Fitting a helical minibinder to the rice thioredoxin-like protein Clot

A charged protein surface poses a difficult problem, because a binder must compete with water for every polar group it covers. The site considered here, on the thioredoxin-like protein Clot from Oryza sativa subsp. japonica, combined acidic and basic side chains with the nonpolar rings of prolines.

The target sequence was: MTVEKVDATVADFDAHFDKLFAAGDDAEGKVKLLLFLADRDASSNQTWCPDCNVAEPVIYDRVEAAAKGKEKDVVLLRAYVGDKPTWRDPAHPWRADPRFRLTGVPTLIRWENGAAAARLGDDEAHLADKVDAVVNAAN

The starting binder, of 89 residues, was: NLVAELVRELEAAARESPERAYEVAVEVYRRIQAKRAAQGLSDIDIRREFKRVLKEVARRFEAEGEGEEFHPIRLAIGNRVEDEVIFPQ

Computed backbone of the complex, before any changes:
Amino acid sequence: MTVEKVDATVADFDAHFDKLFAAGDDAEGKVKLLLFLADRDASSNQTWCPDCNVAEPVIYDRVEAAAKGKEKDVVLLRAYVGDKPTWRDPAHPWRADPRFRLTGVPTLIRWENGAAAARLGDDEAHLADKVDAVVNAAN
Amino acid sequence: NLVAELVRELEAAARESPERAYEVAVEVYRRIQAKRAAQGLSDIDIRREFKRVLKEVARRFEAEGEGEEFHPIRLAIGNRVEDEVIFPQ
Repeated sequence: MTVEKVDATVADFDAHFDKLFAAGDDAEGKVKLLLFLADRDASSNQTWCPDCNVAEPVIYDRVEAAAKGKEKDVVLLRAYVGDKPTWRDPAHPWRADPRFRLTGVPTLIRWENGAAAARLGDDEAHLADKVDAVVNAAN
Repeated sequence: NLVAELVRELEAAARESPERAYEVAVEVYRRIQAKRAAQGLSDIDIRREFKRVLKEVARRFEAEGEGEEFHPIRLAIGNRVEDEVIFPQ
């Protein structure tokens, strides 16, 4: 069982999302996850958002555990929202996007049947038991 | 409870004006900080609770059909408190 990690920016997100999250693929039993994050600072490899930096190691640990324990393939699309000024723009495309309507980063979404089946916002994405619940929402 | 009280106060201020909302948001942050720091919570936890109050106020505006008008105001207030009060340069 594998975890396929794909990175996207605002500019190329739709191409990656359409390819990886095609509605027909829902029947193949893959766990499809979206993780919206603040951009990384190249010099430190940390994001500009403290909540993202706390949540990321927890999220990756629980995703790897679920892939191993559930014997399911996982697709993790990491979507970088941009730098701080870009994200702070009220008109940021993913804030208005009806698929996501982002209100903060990090945001973790389980994608099933063409929609968000489960979701954690920036207030909970660092909580391991909550991450487990999202990753395993299909029960 | 503290969060519910702070949400009501910030909502009322936001309905008056963006400037009044900022003044009250600073007070909201400081009240969270005072109570939660005494309980041993980190600055990141305190910041999360402040952001939760802002999001709940936004939900109340959304429920009244006013979400689009409040959206940029909420972001401006939260960003300003973060830059001037939480993590001042």

All structures and outcomes below came from computation, and no affinity was measured.

In the starting model, binder helix 3 faced target Pro50, Asp51 and Asp122, while helix 4 lay against target Arg88, Pro90 and Arg95. Each variant was made from, and compared with, the best design so far, called the baseline.

The variant with Arg47Ile and Asp83Trp was predicted to be a far worse binder. Binder Arg47 had formed a salt bridge with target Asp51, and binder Asp83 another with target Arg88. Removing both charges plausibly loosened both helices, but the variant could not be placed reliably, and neither change was tested alone.

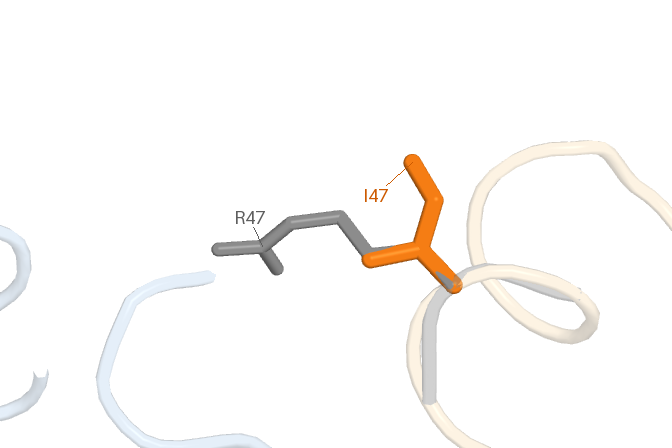
Arg47Ile is shown with the old binder laid onto the new pose, the old side chain gray and the new orange; target residues, blue in other close-ups, are not drawn. Dashes in these pictures mark polar contacts in a single prediction; the text counts only contacts that most of the models share.

Glu82Trp was predicted to reduce binding greatly. Binder Glu82 had only grazed target Arg88, so lost contact explained little. The large indole may have been hard to accommodate, although there was no dependable model of the complex to confirm this.

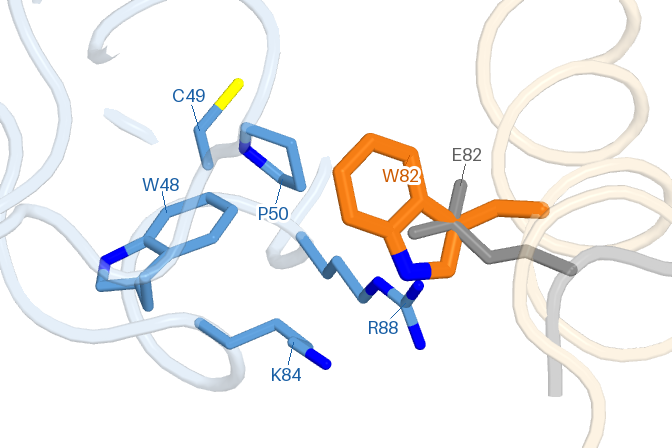
Glu82Trp is shown with target Trp48, Pro50, Lys84 and Arg88.

For Arg8Glu with Asn79Asp, the computed result was a loss of binding. Binder position 8 made no lasting target contact in either form. Binder Asn79 had hydrogen-bonded to target Arg88, whereas aspartate formed salt bridges with target Arg88 and Arg95. However, the binder shifted and helix 3 lost bridges to target Asp51 and Asp122, which may have outweighed the local gain.

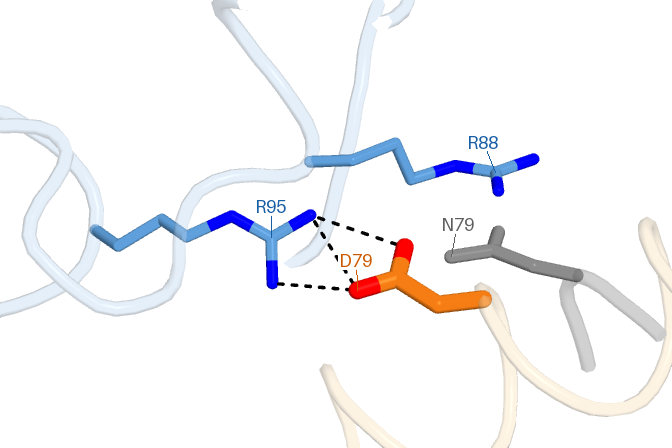
Asn79Asp is shown with target Arg88 and Arg95.

Lys51Tyr with Asn79Glu was expected to make a far worse binder. Tyrosine removed the charge that had paired with target Asp51 and Asp122, while glutamate replaced the amide that had bonded to target Arg88. Either could have been responsible, and no trustworthy bound arrangement emerged.

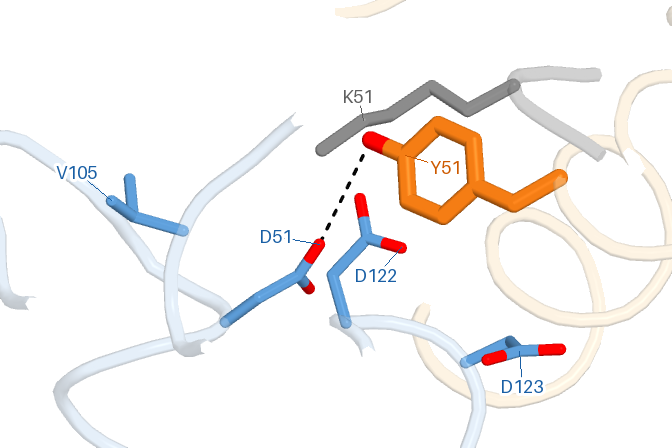
Lys51Tyr is shown with target Asp51, Val105, Asp122 and Asp123.

Ile44Leu was predicted to enhance binding greatly, and it became the baseline. Both isomers rested against target Pro50, but leucine branches farther from the backbone and is generally more comfortable in a helix. It may have seated helix 3 better, an inference consistent with a new salt bridge between binder Arg52 and target Asp123.

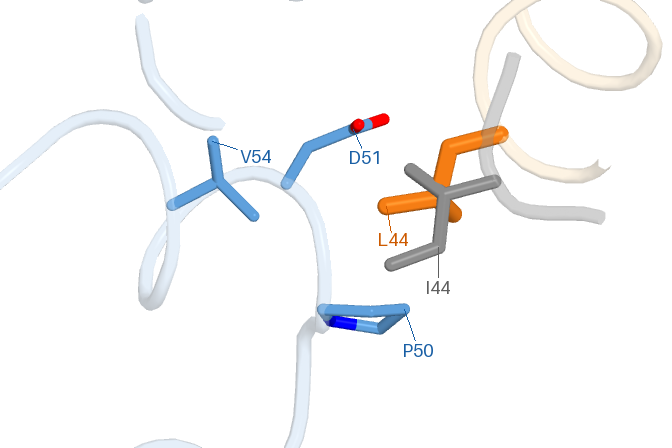
Ile44Leu is shown with target Pro50, Asp51 and Val54.

The computed result for Arg48Asp was a large loss. Binder Arg48 had bridged to target Asp51 and lain against target Asp123 and His126. Aspartate retained only a hydrogen bond to that histidine, and the binder moved, parting its Leu44 from target Pro50. A short, negative side chain probably suited these acidic surroundings poorly.

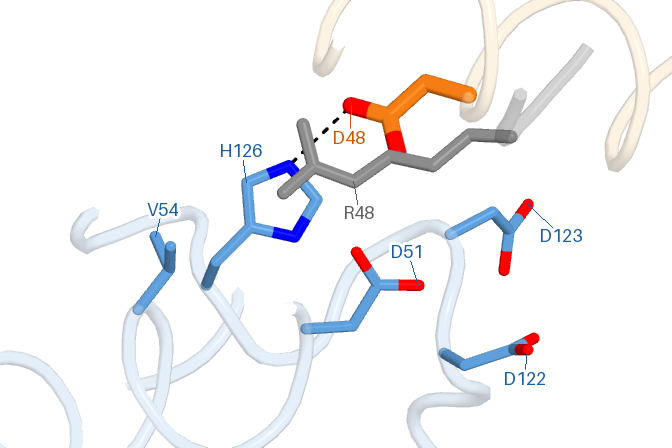
Arg48Asp is shown with target Asp51, Asp122, Asp123 and His126.

Lys51Thr with Leu75Ile gave a slightly better predicted binder, and both changes were carried forward. Threonine gave up the lysine's salt bridges but hydrogen-bonded to target Asp122 and nestled against it and target Asp123. Binder Lys55 gained bridges to target Asp123 and Glu124, perhaps compensating. Isoleucine preserved the leucine's contacts with target Pro90 and Arg95. The small benefit could not be assigned to either change alone.

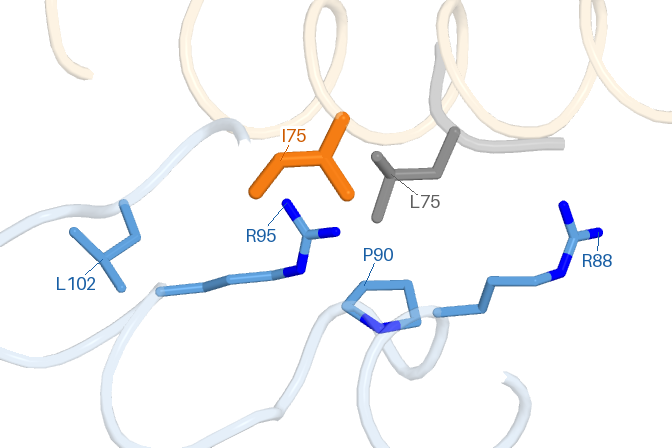
Leu75Ile is shown with target Arg88, Pro90, Arg95 and Leu102.

Glu66Leu was predicted to leave binding about the same, and it was not retained. Neither side chain touched the target consistently, which probably explained the indifference. Elsewhere, binder Glu82 gained contact with target Arg88, while binder Glu68 lost its bridge to target Arg101.

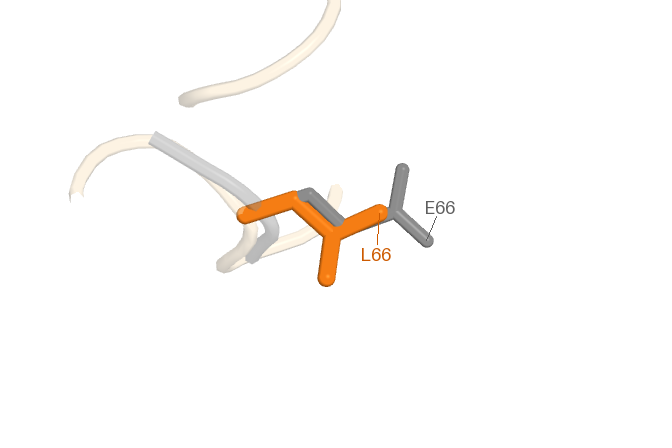
Glu66Leu is shown with no target residue near enough to be drawn.

For Leu44Tyr with His71Met, the prediction was a large loss of binding. Tyrosine met target Asp51, Val54 and His126 instead of Pro50. Binder His71 had hydrogen-bonded to the backbone of target Arg95, whereas methionine merely lay against target Arg101 and Thr103. The new contacts apparently did not repay the loss of proline packing, the backbone bond, or both.

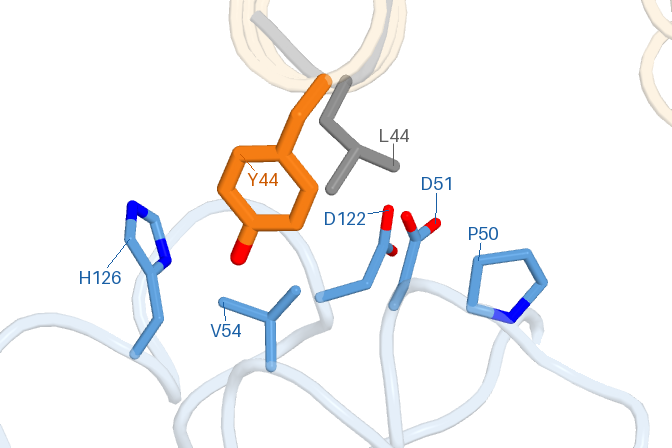
Leu44Tyr is shown with target Pro50, Asp51, Val54 and His126.

Thr51Asn with His71Trp was modelled as a far worse binder. Asparagine kept the hydrogen bond to target Asp122 but lacked the threonine's close packing. Tryptophan spread across target Arg95, Arg101, Leu102 and Thr103 without reproducing the histidine's backbone bond. Binder Leu44 also left target Pro50, and binder Arg48 lost its bridge to target Asp51, suggesting that the pair disturbed the wider fit.

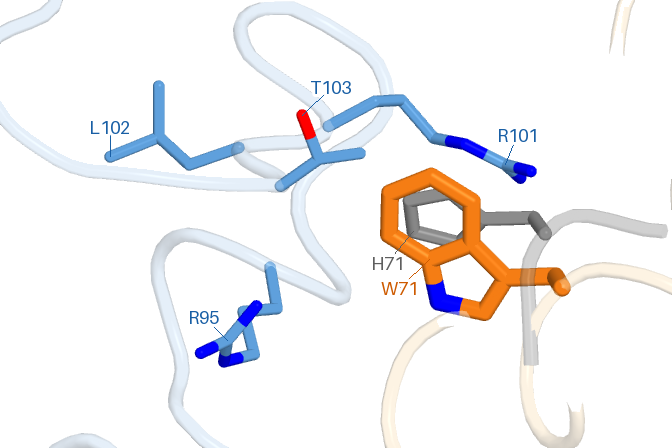
His71Trp is shown with target Arg95, Arg101, Leu102 and Thr103.

Tyr22Gln with Phe87Tyr was predicted to reduce binding slightly. Binder position 22, on helix 2, had no persistent target contact before or after. In the binder's terminal loop, Phe87 had scarcely reached target Lys84. Tyr87 made a backbone hydrogen bond to that lysine, but binder Glu82 lost its salt bridge there. This exchange may have been unfavorable, or the change on helix 2 may have affected the fold.

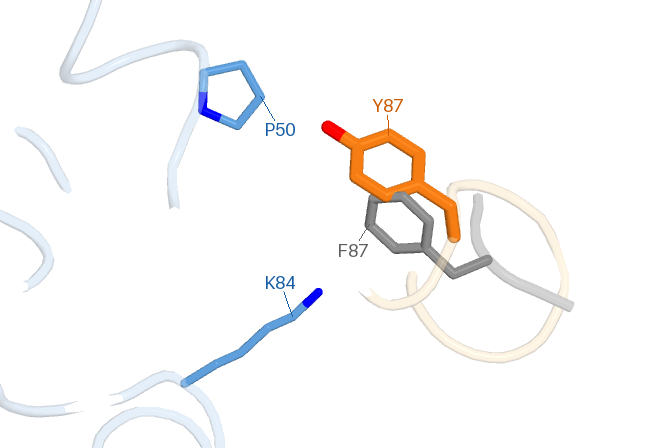
Phe87Tyr is shown with target Pro50 and Lys84.

The computed result for Ala76Met with Phe87Glu was a slight gain, and this variant became the baseline. Methionine reached target Pro90, where alanine had made no stable contact, and glutamate formed a salt bridge with target Lys84. Each matched its partner's chemistry, though their contributions were not separated. Target Arg88 lost a hydrogen bond from binder Asn79 and a bridge from binder Glu82, possibly limiting the benefit.

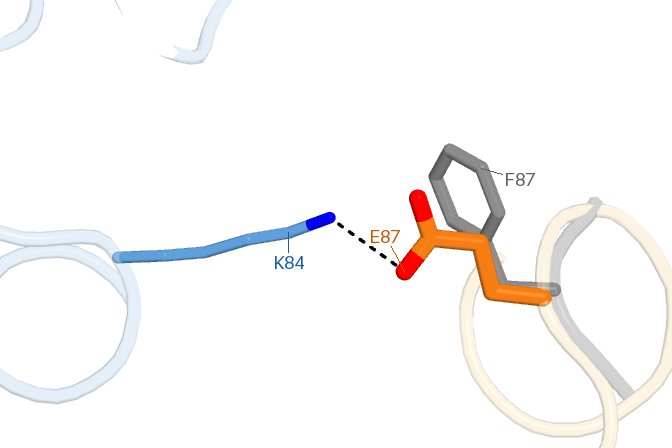
Phe87Glu is shown with target Lys84.

Ile75Arg was expected to make a far worse binder. Isoleucine had supplied a nonpolar surface to target Pro90 and Arg95. Arginine presumably brought positive charge too near the target's own arginines, although the complex could not be modelled with confidence.

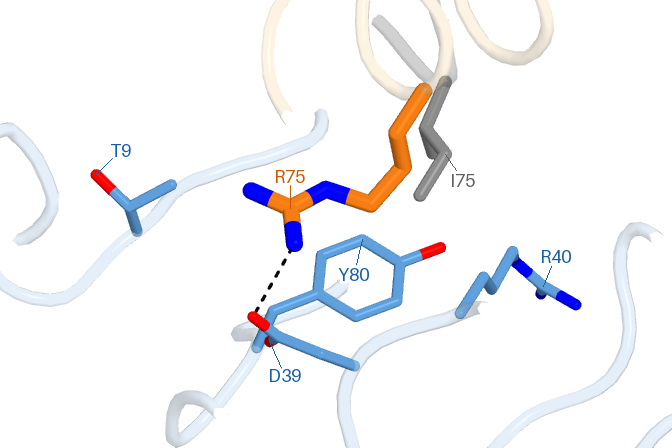
Ile75Arg is shown with target Thr9, Asp39, Arg40 and Tyr80, with the old binder laid onto the new pose.

Asn79Asp with Glu87Asp was predicted to reduce binding. The shorter acid at binder position 87 still paired with target Lys84, and binder Asp79 again bridged target Arg88 and Arg95. However, binder Ile75 and Met76 both lost contact with target Pro90, and binder His71 lost its backbone bond. Aspartate at position 79 had thus twice accompanied losses elsewhere, though never as the sole change.

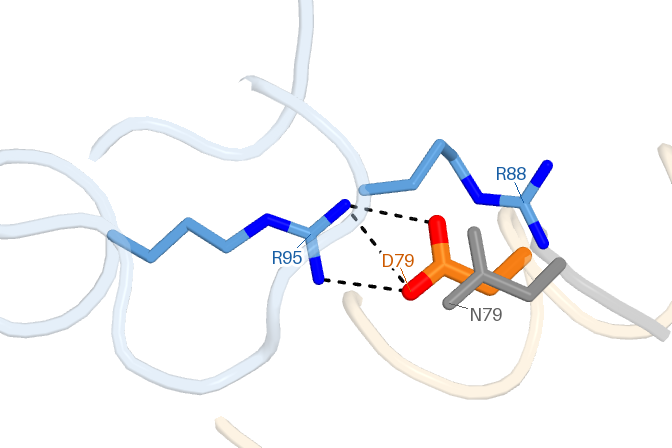
Asn79Asp is shown with target Arg88 and Arg95.

For Leu44Lys, the prediction was a large loss. Lysine exchanged packing against target Pro50 for a salt bridge with target Asp51. Binder Arg48 lost its own bridge to that aspartate, and binder Thr51 parted from target Asp122. The added charge seemed to compete for a partner that was already occupied.

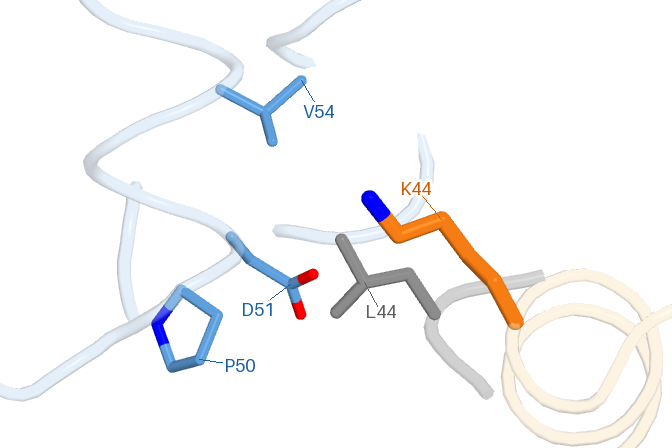
Leu44Lys is shown with target Pro50, Asp51 and Val54.

Thr51Arg with Ile75Trp was modelled as a far worse binder. Arginine bridged target Asp51 and Asp122, and tryptophan extended the isoleucine's footprint to target Trp87, Arg88 and Asp89. Yet the binder shifted, its Leu44 leaving target Pro50 and its Arg52 and Lys55 no longer resting on target Asp123. The larger side chains may have made their contacts at the expense of the overall fit.

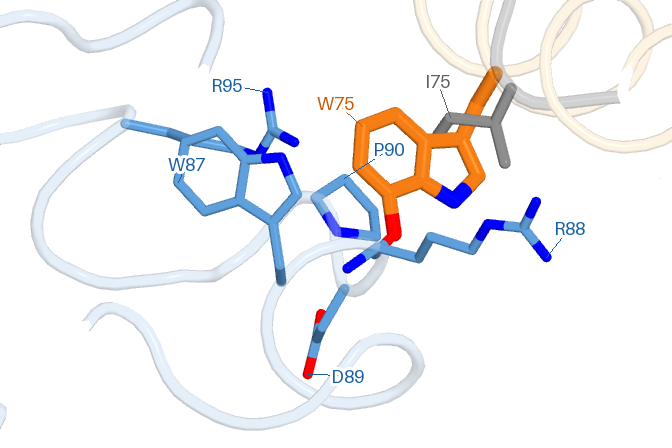
Ile75Trp is shown with target Trp87, Arg88, Asp89, Pro90 and Arg95, with the old binder laid onto the new pose.

The best design carried Ile44Leu, Lys51Thr, Leu75Ile, Ala76Met and Phe87Glu. It was predicted to bind far better than the start, and its interface was modelled with confidence.

Its sequence was: NLVAELVRELEAAARESPERAYEVAVEVYRRIQAKRAAQGLSDLDIRREFTRVLKEVARRFEAEGEGEEFHPIRIMIGNRVEDEVIEPQ

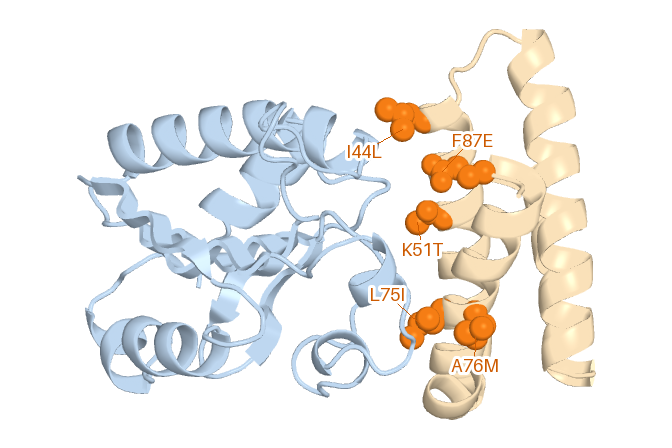
The final complex is shown with the target pale blue, the binder pale orange and side chains that differ from the start as orange spheres.

On binder helix 3, the predictions favored leucine at position 44 against target Pro50, the only improvement traced to a single change. The target's acidic patch of Asp51, Asp122, Asp123 and Glu124 was best met by positive side chains at binder positions 48, 52 and 55, with a small, hydrogen-bonding threonine at 51.

On helix 4 and the following loop, they favored nonpolar Ile75 and Met76 against target Pro90, with binder His71 and Asn79 bonding to the target backbone. Acids at binder positions 68, 82, 83 and 87 complemented target Arg101, Lys84 and Arg88. The predictions disfavored lysine at binder position 44, aspartate at 48, arginine at 75 and tryptophan at 82. Paired changes also argued, less conclusively, against large aromatics at 44, 71, 75 and 83 and acids at 79. An extra salt bridge or a broader contact seldom helped when the packing against either target proline was lost.